# Antibody Fv mutations at an interface with protein preY

The binder covers a surface of mitochondrial protein preY, from Archelosauria, made mostly of loops, with short stretches of strand and helix. Hydrophobic side chains lie there among lysines, an arginine and acidic residues. Structures and changes in binding alike are computed predictions, not measurements.

Target sequence: RRASGGQKGREQQQLFDSALLQFLVCPLSKKPLRYEESTNELINQELGIAYPITDGIPNMIPQAARMIDRKIQDEESKKT

Starting Fv: VH: QVQLVESGGGLVQPGGSLRLSCAASGFTSDFATISWVRQAPGKGLEWVSAILLFNGRTYYADSVKGRFTISRDNSKNTLYLQMNSLRAEDTAVYYCARKDYENPAADGFDVWGQGTLVTVSS VL: QSALTQPASVSGSPGQSITISCTGTSSDVGNLNYVSWYQQHPGKAPKLMIYGVSNRASGVSNRFSGSKSGNTASLTISGLQAGDEADYYCSSDGDAPLGEVFGTGTKVEIK

Predicted structure:
């Protein structure tokens, strides 16, 4: 029971529990991952890979991975 | 099925350069890594370098950083290890080896070449 | 990065079981690291025998089994045969991204 007073809107959407990071590793490098709140992804910065999180559940199948620095949209987000 | 064949080994003087090739036959998925692993005569195995086929990023053991460069020829399904500033301790049989992350055995190198000998001697 | 520690040699008689140890730090073998084992005959490339601590690679006899306890992984070969004479190397993930650290190697002898 997470009795937060600001719980409104979409109750079916679940946030990723960042405490789980200590139990997760990148399936490729076996190294720890970083949670990126702004994109809701698990990041392996050294390999340049982002794994999506859907409804609080990471999807770390290699086919689901996104290249951090490849697409035109990635180029636009990197201008900061 | 998938085979790796190294070539380009030989005798070279300290300070010299040599380029090794690793030709892959059979299809290797983008969700694989290819590493160079070396073995000095009578000694054990030492990881040297890897390339992630997914995005082309490369990684190196500290002992070779700045001297060795791994690269890929996209048109020929061939990988290279450019070795510069060679030292006597680089003398070894150099293997290329694959991990395939679409395979349950992805935690290990499941395909190896037969190796190519590099001798660095004055 | 230091190699994982293995005995230099292990010997057994035909039909016996032997165990090869592979010891590292908690970051190499212990907590989240996966361990693989390789067999290498003289003049040949290594062959993957065990991956993920205890899973046999394709085509590998069930006489080979792997396990891990604490900072030590073990390869057990039961029913020793002449073809098992080889060098055996363990490995785990190294410090470098996609890097690997290998053990010092163990020569298995049949006597």
């Amino acid at each position: 029971r997470r009795a937060s007073g600001g719980q409104k809107g979409r109750e079916q959407q679940q946030l990723f529990d960042s405490a789980l990071l200590q139990f997760l590793v990148c399936p490729l490098s076996k190294k720890p991952l970083r949670y990126e709140e702004s994109t809701n992804e698990l990041i392996n910065q050294e390999l340049g890979i982002a794994y999506p999180i859907t409804d609080g559940i990471p999807n770390m199948i290699p086919q689901a991975a996104r290249m951090i620095d490849r697409k035109i949209q990635d180029e636009e987000s990197k201008k900061t | 099925q998938v085979q790796l064949v190294e070539s380009g080994g030989g005798l070279v003087q300290p300070g010299g350069s040599l380029r090794l090739s690793c030709a892959a036959s059979g299809f290797t998925s983008d969700f694989a890594t290819i590493s160079w692993v070396r073995q000095a005569p009578g000694k054990g195995l030492e990881w040297v370098s890897a390339i992630l086929l997914f995005n082309g990023r490369t990684y190196y053991a500290d002992s070779v950083k700045g001297r060795f460069t791994i690269s890929r020829d996209n048109s020929k399904n061939t990988l290279y290890l450019q070795m510069n500033s060679l030292r006597a301790e680089d003398t070894a049989v150099y293997y290329c080896a694959r991990k395939d992350y679409e395979n349950p055995a992805a935690d290990g190198f499941d395909v190896w070449g037969q190796g190519t000998l590099v001798t660095v001697s004055s | 990065q230091s190699a994982l520690t293995q005995p230099a040699s292990v010997s057994g008689s035909p039909g016996q079981s032997i165990t090869i140890s592979c010891t590292g730090t908690s970051s190499d073998v212990g907590n989240l690291n996966y361990v693989s084992w390789y067999q290498q005959h003289p003049g040949k490339a290594p062959k993957l025998m065990i991956y993920g601590v205890s899973n046999r690679a394709s085509g590998v006899s069930n006489r080979f089994s792997g396990s891990k306890s604490g900072n030590t992984a073990s390869l057990t070969i039961s029913g020793l045969q002449a073809g098992d004479e080889a060098d055996y190397y363990c490995s785990s993930d190294g410090d470098a991204p996609l890097g690997e650290v290998f053990g010092t190697g163990t020569k298995v002898e049949i006597k």

Numbering is sequential along each chain. Binder residues are marked VH or VL, and all others belong to the target. Each design is made from, and compared with, the parent sequence, meaning the best so far.

## CDR-H2, CDR-H3 and CDR-L3 around Leu47 and Lys30

For VH asparagine 55 to aspartate, the prediction is a large loss in affinity. The asparagine, in CDR-H2, hydrogen bonds to the Leu47 backbone and rests against Met67. The mutant cannot be placed reliably, but aspartate is similar in size, suggesting that the cost lies in the added charge or the missing amide donor.

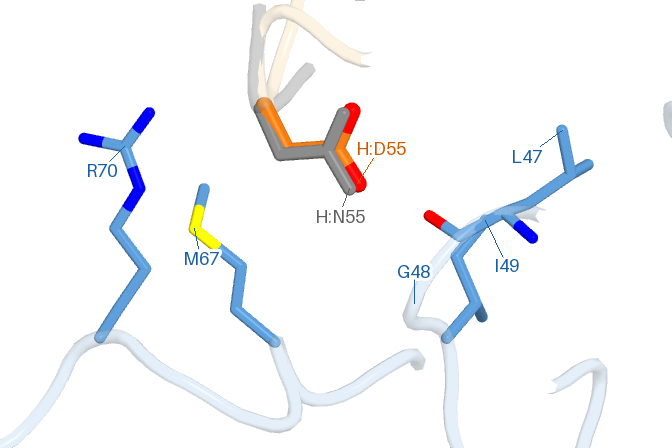
VH asparagine 55 (gray) to aspartate (orange), overlaid on the parent pose, with target Leu47, Gly48 and Met67 in blue. Each close-up shows one of several predicted models, with close polar atoms joined by dashes; the discussion ignores those that don't recur across predictions.

The binder with VL leucine 98 to tyrosine is predicted to fall far below the parent sequence. This CDR-L3 leucine lies against Leu28 and Leu47. No dependable pose emerges for tyrosine, whose rigid ring may fit poorly against these aliphatic side chains.

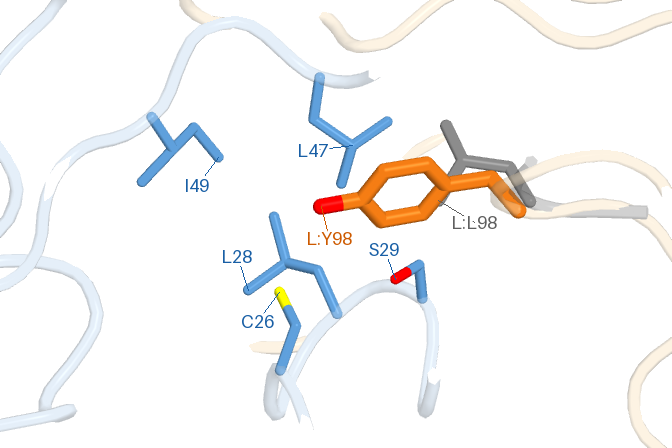
VL leucine 98 to tyrosine, overlaid on the parent pose near Leu28, Ser29 and Leu47.

Combining VH aspartate 107 to alanine with VL leucine 98 to isoleucine is expected to impair binding severely. The first mutation removes a CDR-H3 salt bridge to Lys30, and the second moves a side-chain branch beside Leu28 and Leu47. The new contacts are uncertain, and neither mutation can be singled out.

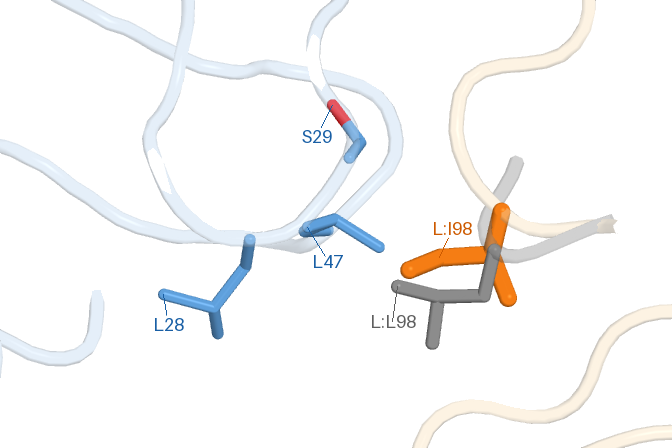
VL leucine 98 to isoleucine, overlaid on the parent pose near Leu28, Ser29 and Leu47.

For VH arginine 57 to lysine with VL leucine 98 to phenylalanine, the computed result is a large loss in affinity. The arginine hydrogen bonds to the Gln45 and Glu46 backbone and forms a salt bridge with Asp69. Lysine keeps the charge with fewer donors, while phenylalanine adds bulk. Without a reliable pose, the cause remains open.

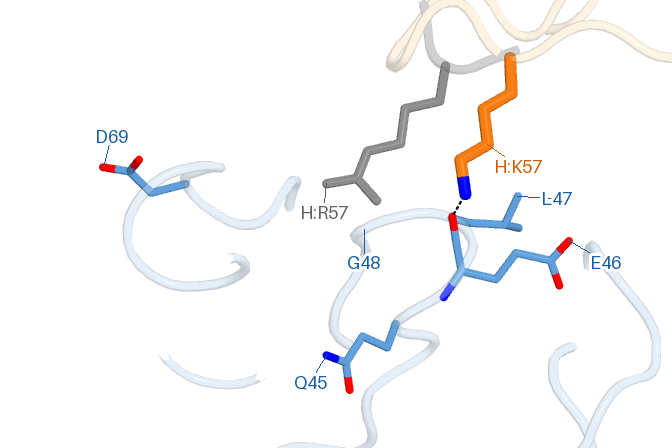
VH arginine 57 to lysine, with Gln45, Glu46 and Asp69.

The binder with VL aspartate 93 to proline is predicted to outbind the parent sequence. Both residues lie against Lys30, so contacts do not explain the gain, although proline may steady CDR-L3 by restricting its backbone. The mutation is carried forward.

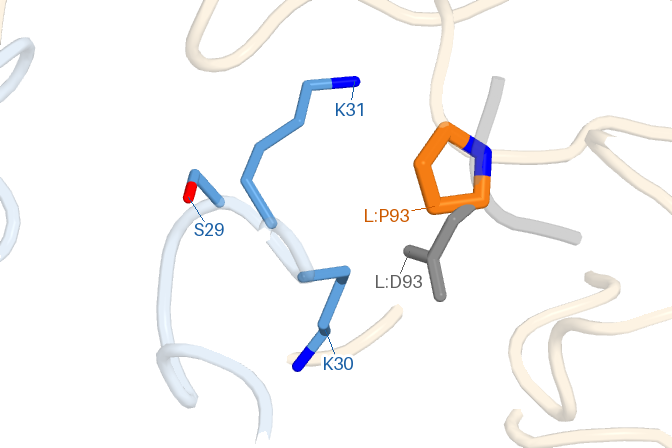
VL aspartate 93 to proline, with Ser29, Lys30 and Lys31.

VH asparagine 55 to glutamate is expected to weaken binding greatly. The complex cannot be modelled with confidence. Like aspartate, glutamate is charged and lacks a side-chain donor, which again points to the bond with the Leu47 backbone.

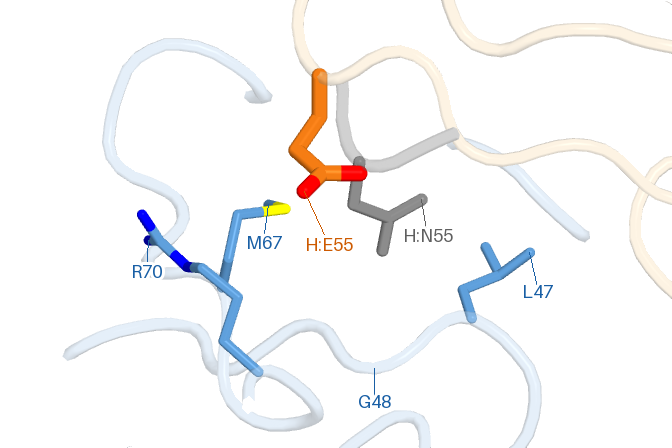
VH asparagine 55 to glutamate, with Leu47, Met67 and Arg70.

For VH asparagine 55 to tyrosine, the prediction is a steep fall in affinity. The pose shifts, and tyrosine hydrogen bonds to the backbone of Pro62 and Ala65 instead of Leu47. VH Arg57 gains bonds to the Gly48 and Ile68 backbone, but VH Phe54 leaves Ile49, Arg66 and Met67. The new bonds apparently cannot make up for the original fit.

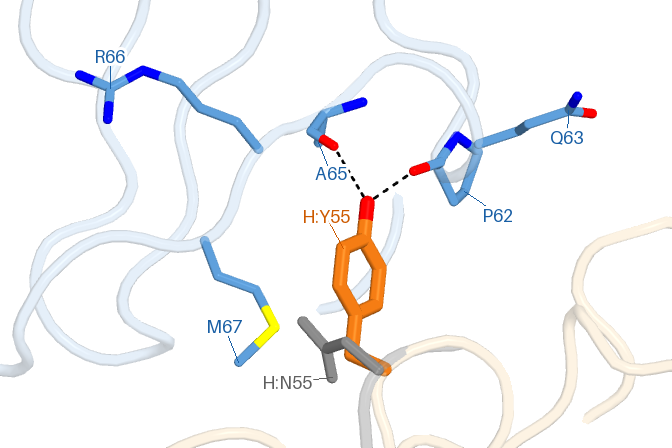
VH asparagine 55 to tyrosine, with the parent binder overlaid on the new pose near Pro62, Ala65 and Met67.

## CDR-L1, CDR-H2 and CDR-H3 along the Val25 to Lys30 loop

The binder with VL tyrosine 34 to glutamate is predicted to underperform the parent sequence. The CDR-L1 tyrosine touches Val25 and Lys30, whereas glutamate gains a salt bridge to Lys30 but gives up Val25. The ring's packing may be worth more than a charge pair, which must compete with water.

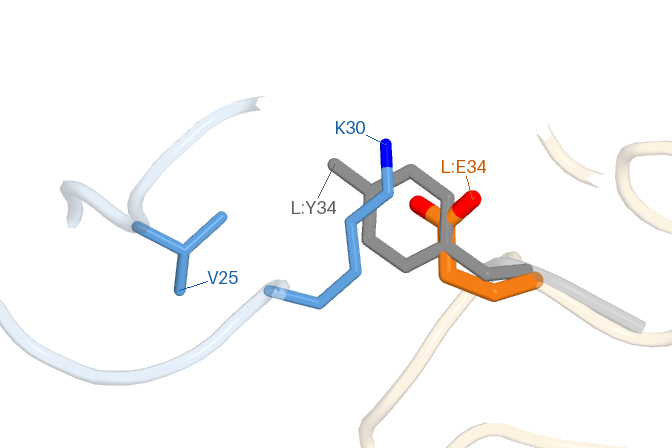
VL tyrosine 34 to glutamate, with Val25 and Lys30.

VH leucine 52 to phenylalanine with VH glutamate 102 to asparagine makes no real difference to predicted binding. Phenylalanine keeps the contacts with Leu28 and Ile49, and asparagine hydrogen bonds to Gln63, which the glutamate only grazes. VH Tyr101 gains a bond to Gln63 through its own backbone but loses its bond to Leu28, so the effects may cancel. Neither mutation is kept.

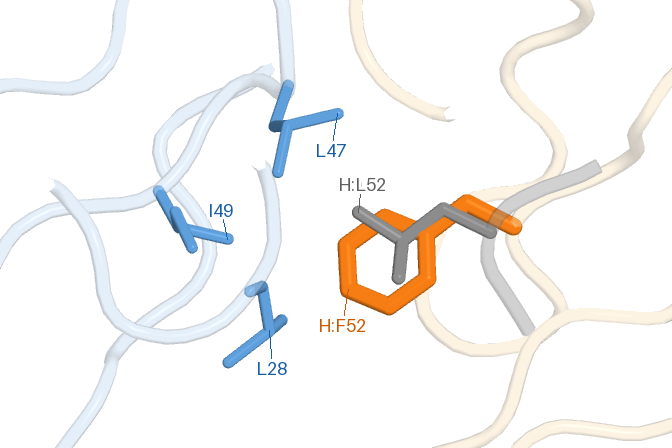
VH leucine 52 to phenylalanine, with Leu28, Leu47 and Ile49.

For VH aspartate 107 to glycine, the modelled outcome is a loss in affinity. The salt bridge to Lys30 disappears and no lasting contact replaces it. This probably accounts for the loss, though glycine may also loosen CDR-H3.

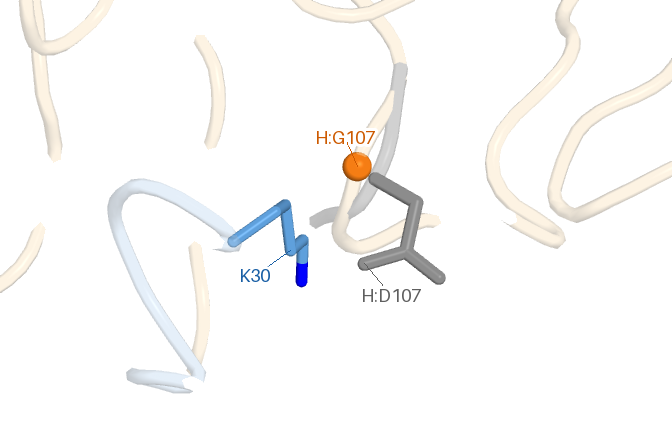
VH aspartate 107 to glycine, with Lys30.

The binder with VH tyrosine 101 to leucine and VH glutamate 102 to leucine is expected to trail the parent sequence. The leucines touch Leu28 and Gln63 respectively, but the tyrosine's hydrogen bond to the Leu28 backbone is gone. VH Leu52 and VL Leu98 also part from Leu28, and VH Arg57 loses its bond to Glu46, suggesting that the pair unsettles neighbouring loops.

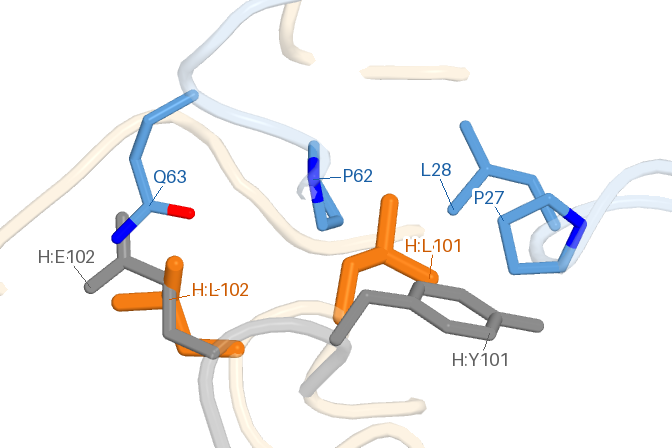
VH tyrosine 101 and VH glutamate 102 to leucine, with Leu28, Pro62 and Gln63.

## The loops around Leu47, Met67 and Arg70

VH arginine 57 to tyrosine with VH glutamate 102 to threonine leaves predicted binding about the same. Tyrosine gives up the bonds to the Gln45 and Glu46 backbone but spreads across Leu47, Gly48, Arg70 and Gln73, perhaps an even exchange. Threonine, like glutamate, only brushes Gln63. The parent sequence is retained.

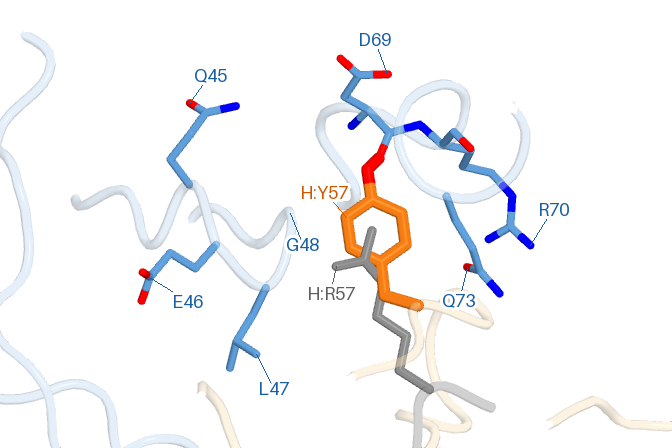
VH arginine 57 to tyrosine, with Leu47, Gly48, Arg70 and Gln73.

For VH arginine 57 to lysine with VH glutamate 102 to threonine, the prediction is no real difference. Lysine rests on Leu47 and Gly48 without the arginine's hydrogen bonds, and threonine scarcely reaches Gln63. This tolerance suggests that VL Phe98 is the main liability in the earlier lysine design. Neither mutation is adopted.

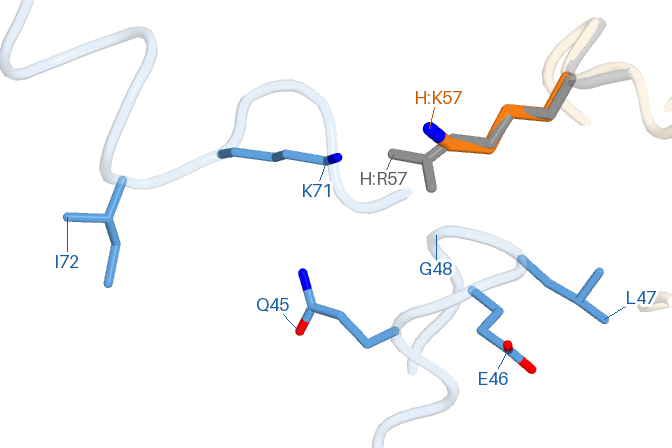
VH arginine 57 to lysine, with Glu46, Leu47 and Gly48.

The binder with VL leucine 98 to alanine is predicted to bind far more weakly than the parent sequence. Its pose is unresolved, but a methyl group is probably too short to reach Leu28 and Leu47. Alongside the tyrosine result, this implies a site closely matched to leucine's shape.

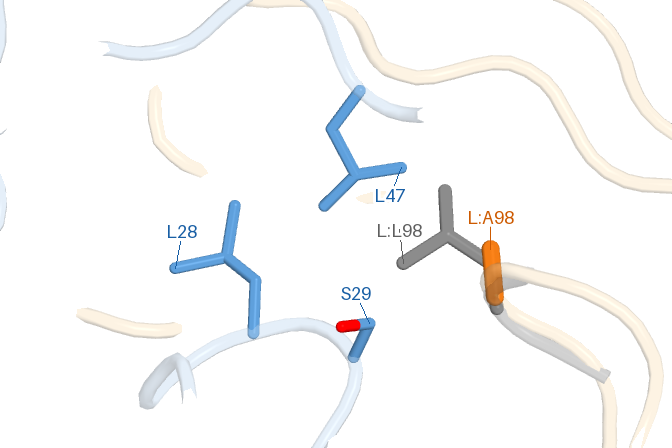
VL leucine 98 to alanine, overlaid on the parent pose near Leu28, Ser29 and Leu47.

VH arginine 57 to alanine with VH tyrosine 59 to leucine is expected to impair binding. Both original residues hydrogen bond to the Glu46 backbone and lie against Leu47. Alanine touches only Arg70, and leucine makes glancing contact with Leu47 and Arg70. Because other designs tolerate losing the arginine's bonds, the tyrosine may be the greater loss, although it is not changed alone.

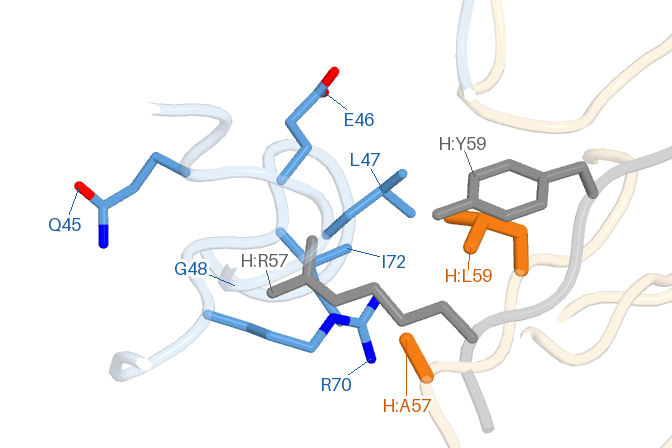
VH arginine 57 to alanine and VH tyrosine 59 to leucine, with Glu46, Leu47 and Arg70.

For VH phenylalanine 54 to methionine, the computed result is a gain in affinity. Both side chains contact Ile49, Ala65, Arg66 and Met67, while elsewhere VH Tyr101 gains Pro62 and VH Leu52 loses Leu28. These contacts give no clear reason, but flexible methionine may follow the surface more closely. This design becomes the parent sequence.

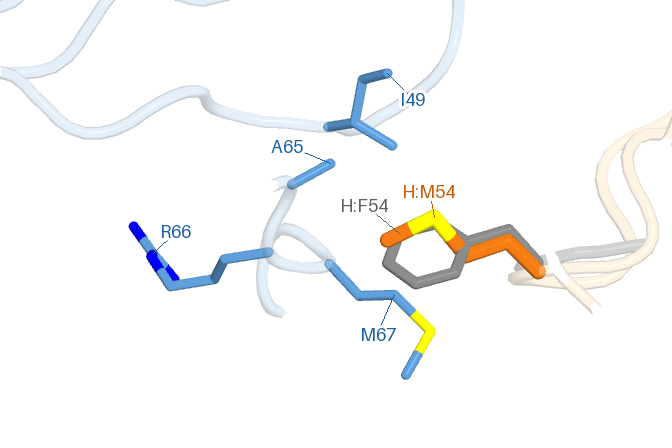
VH phenylalanine 54 to methionine, with Ile49, Ala65, Arg66 and Met67.

The binder with VH alanine 32 to tyrosine and VH arginine 57 to tyrosine is predicted to outbind the parent sequence. VH Tyr57 lies against Gly48 and Arg70, replacing the arginine's hydrogen bonds to Gln45, Glu46 and Gln73, and the VH Thr58 backbone gains a bond to Arg70. VH Met54 exchanges Ala65 and Arg66 for Pro62. Neither residue at VH position 32, in CDR-H1, holds a target contact, so any effect there is presumably indirect. Credit cannot be divided, and both mutations are kept.

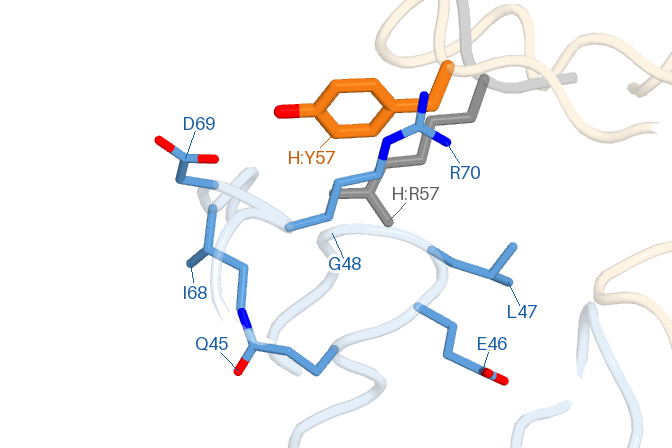
VH arginine 57 to tyrosine, with Glu46, Gly48 and Arg70.

## The whole interface

The best design combines VH Tyr32, VH Met54, VH Tyr57 and VL Pro93, and is predicted to bind far better than the starting Fv.

Final sequence: VH: QVQLVESGGGLVQPGGSLRLSCAASGFTSDFYTISWVRQAPGKGLEWVSAILLMNGYTYYADSVKGRFTISRDNSKNTLYLQMNSLRAEDTAVYYCARKDYENPAADGFDVWGQGTLVTVSS VL: QSALTQPASVSGSPGQSITISCTGTSSDVGNLNYVSWYQQHPGKAPKLMIYGVSNRASGVSNRFSGSKSGNTASLTISGLQAGDEADYYCSSPGDAPLGEVFGTGTKVEIK

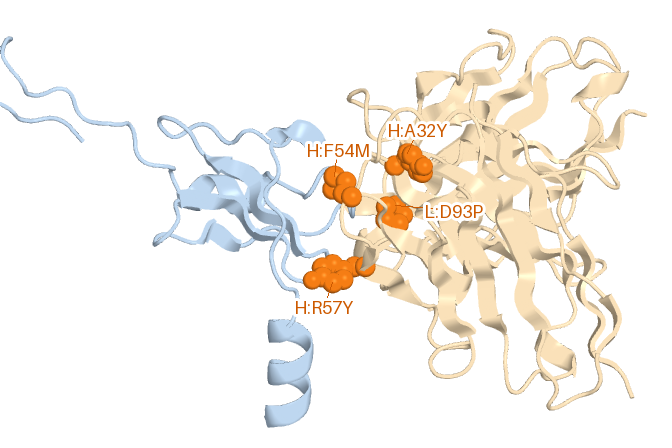
The final complex, with the target pale blue, the binder pale orange and side chains that differ from the start as orange spheres.

The predictions favor a binder that fits closely over Leu28, Leu47, Ile49 and Met67 and hydrogen bonds to the nearby backbone. The clearest preferences are for leucine at VL 98 and asparagine, a small neutral donor, at VH 55. Tyrosines at VH 59 and VH 101 also appear useful for their backbone bonds, though that evidence comes from paired mutations. Around Lys30, the favored residues are an acidic aspartate at VH 107, an aromatic tyrosine at VL 34 and a rigid proline at VL 93. Flexible, hydrophobic methionine suits VH 54. VH 57 and VH 102 tolerate more variety, with VH Tyr57 favored in the company of VH Tyr32 and VH Met54.

The predictions argue against acidic or bulky residues at VH 55, resizing VL Leu98, stripping the side chain from VH Asp107, and trading the ring of VL Tyr34 for a salt bridge.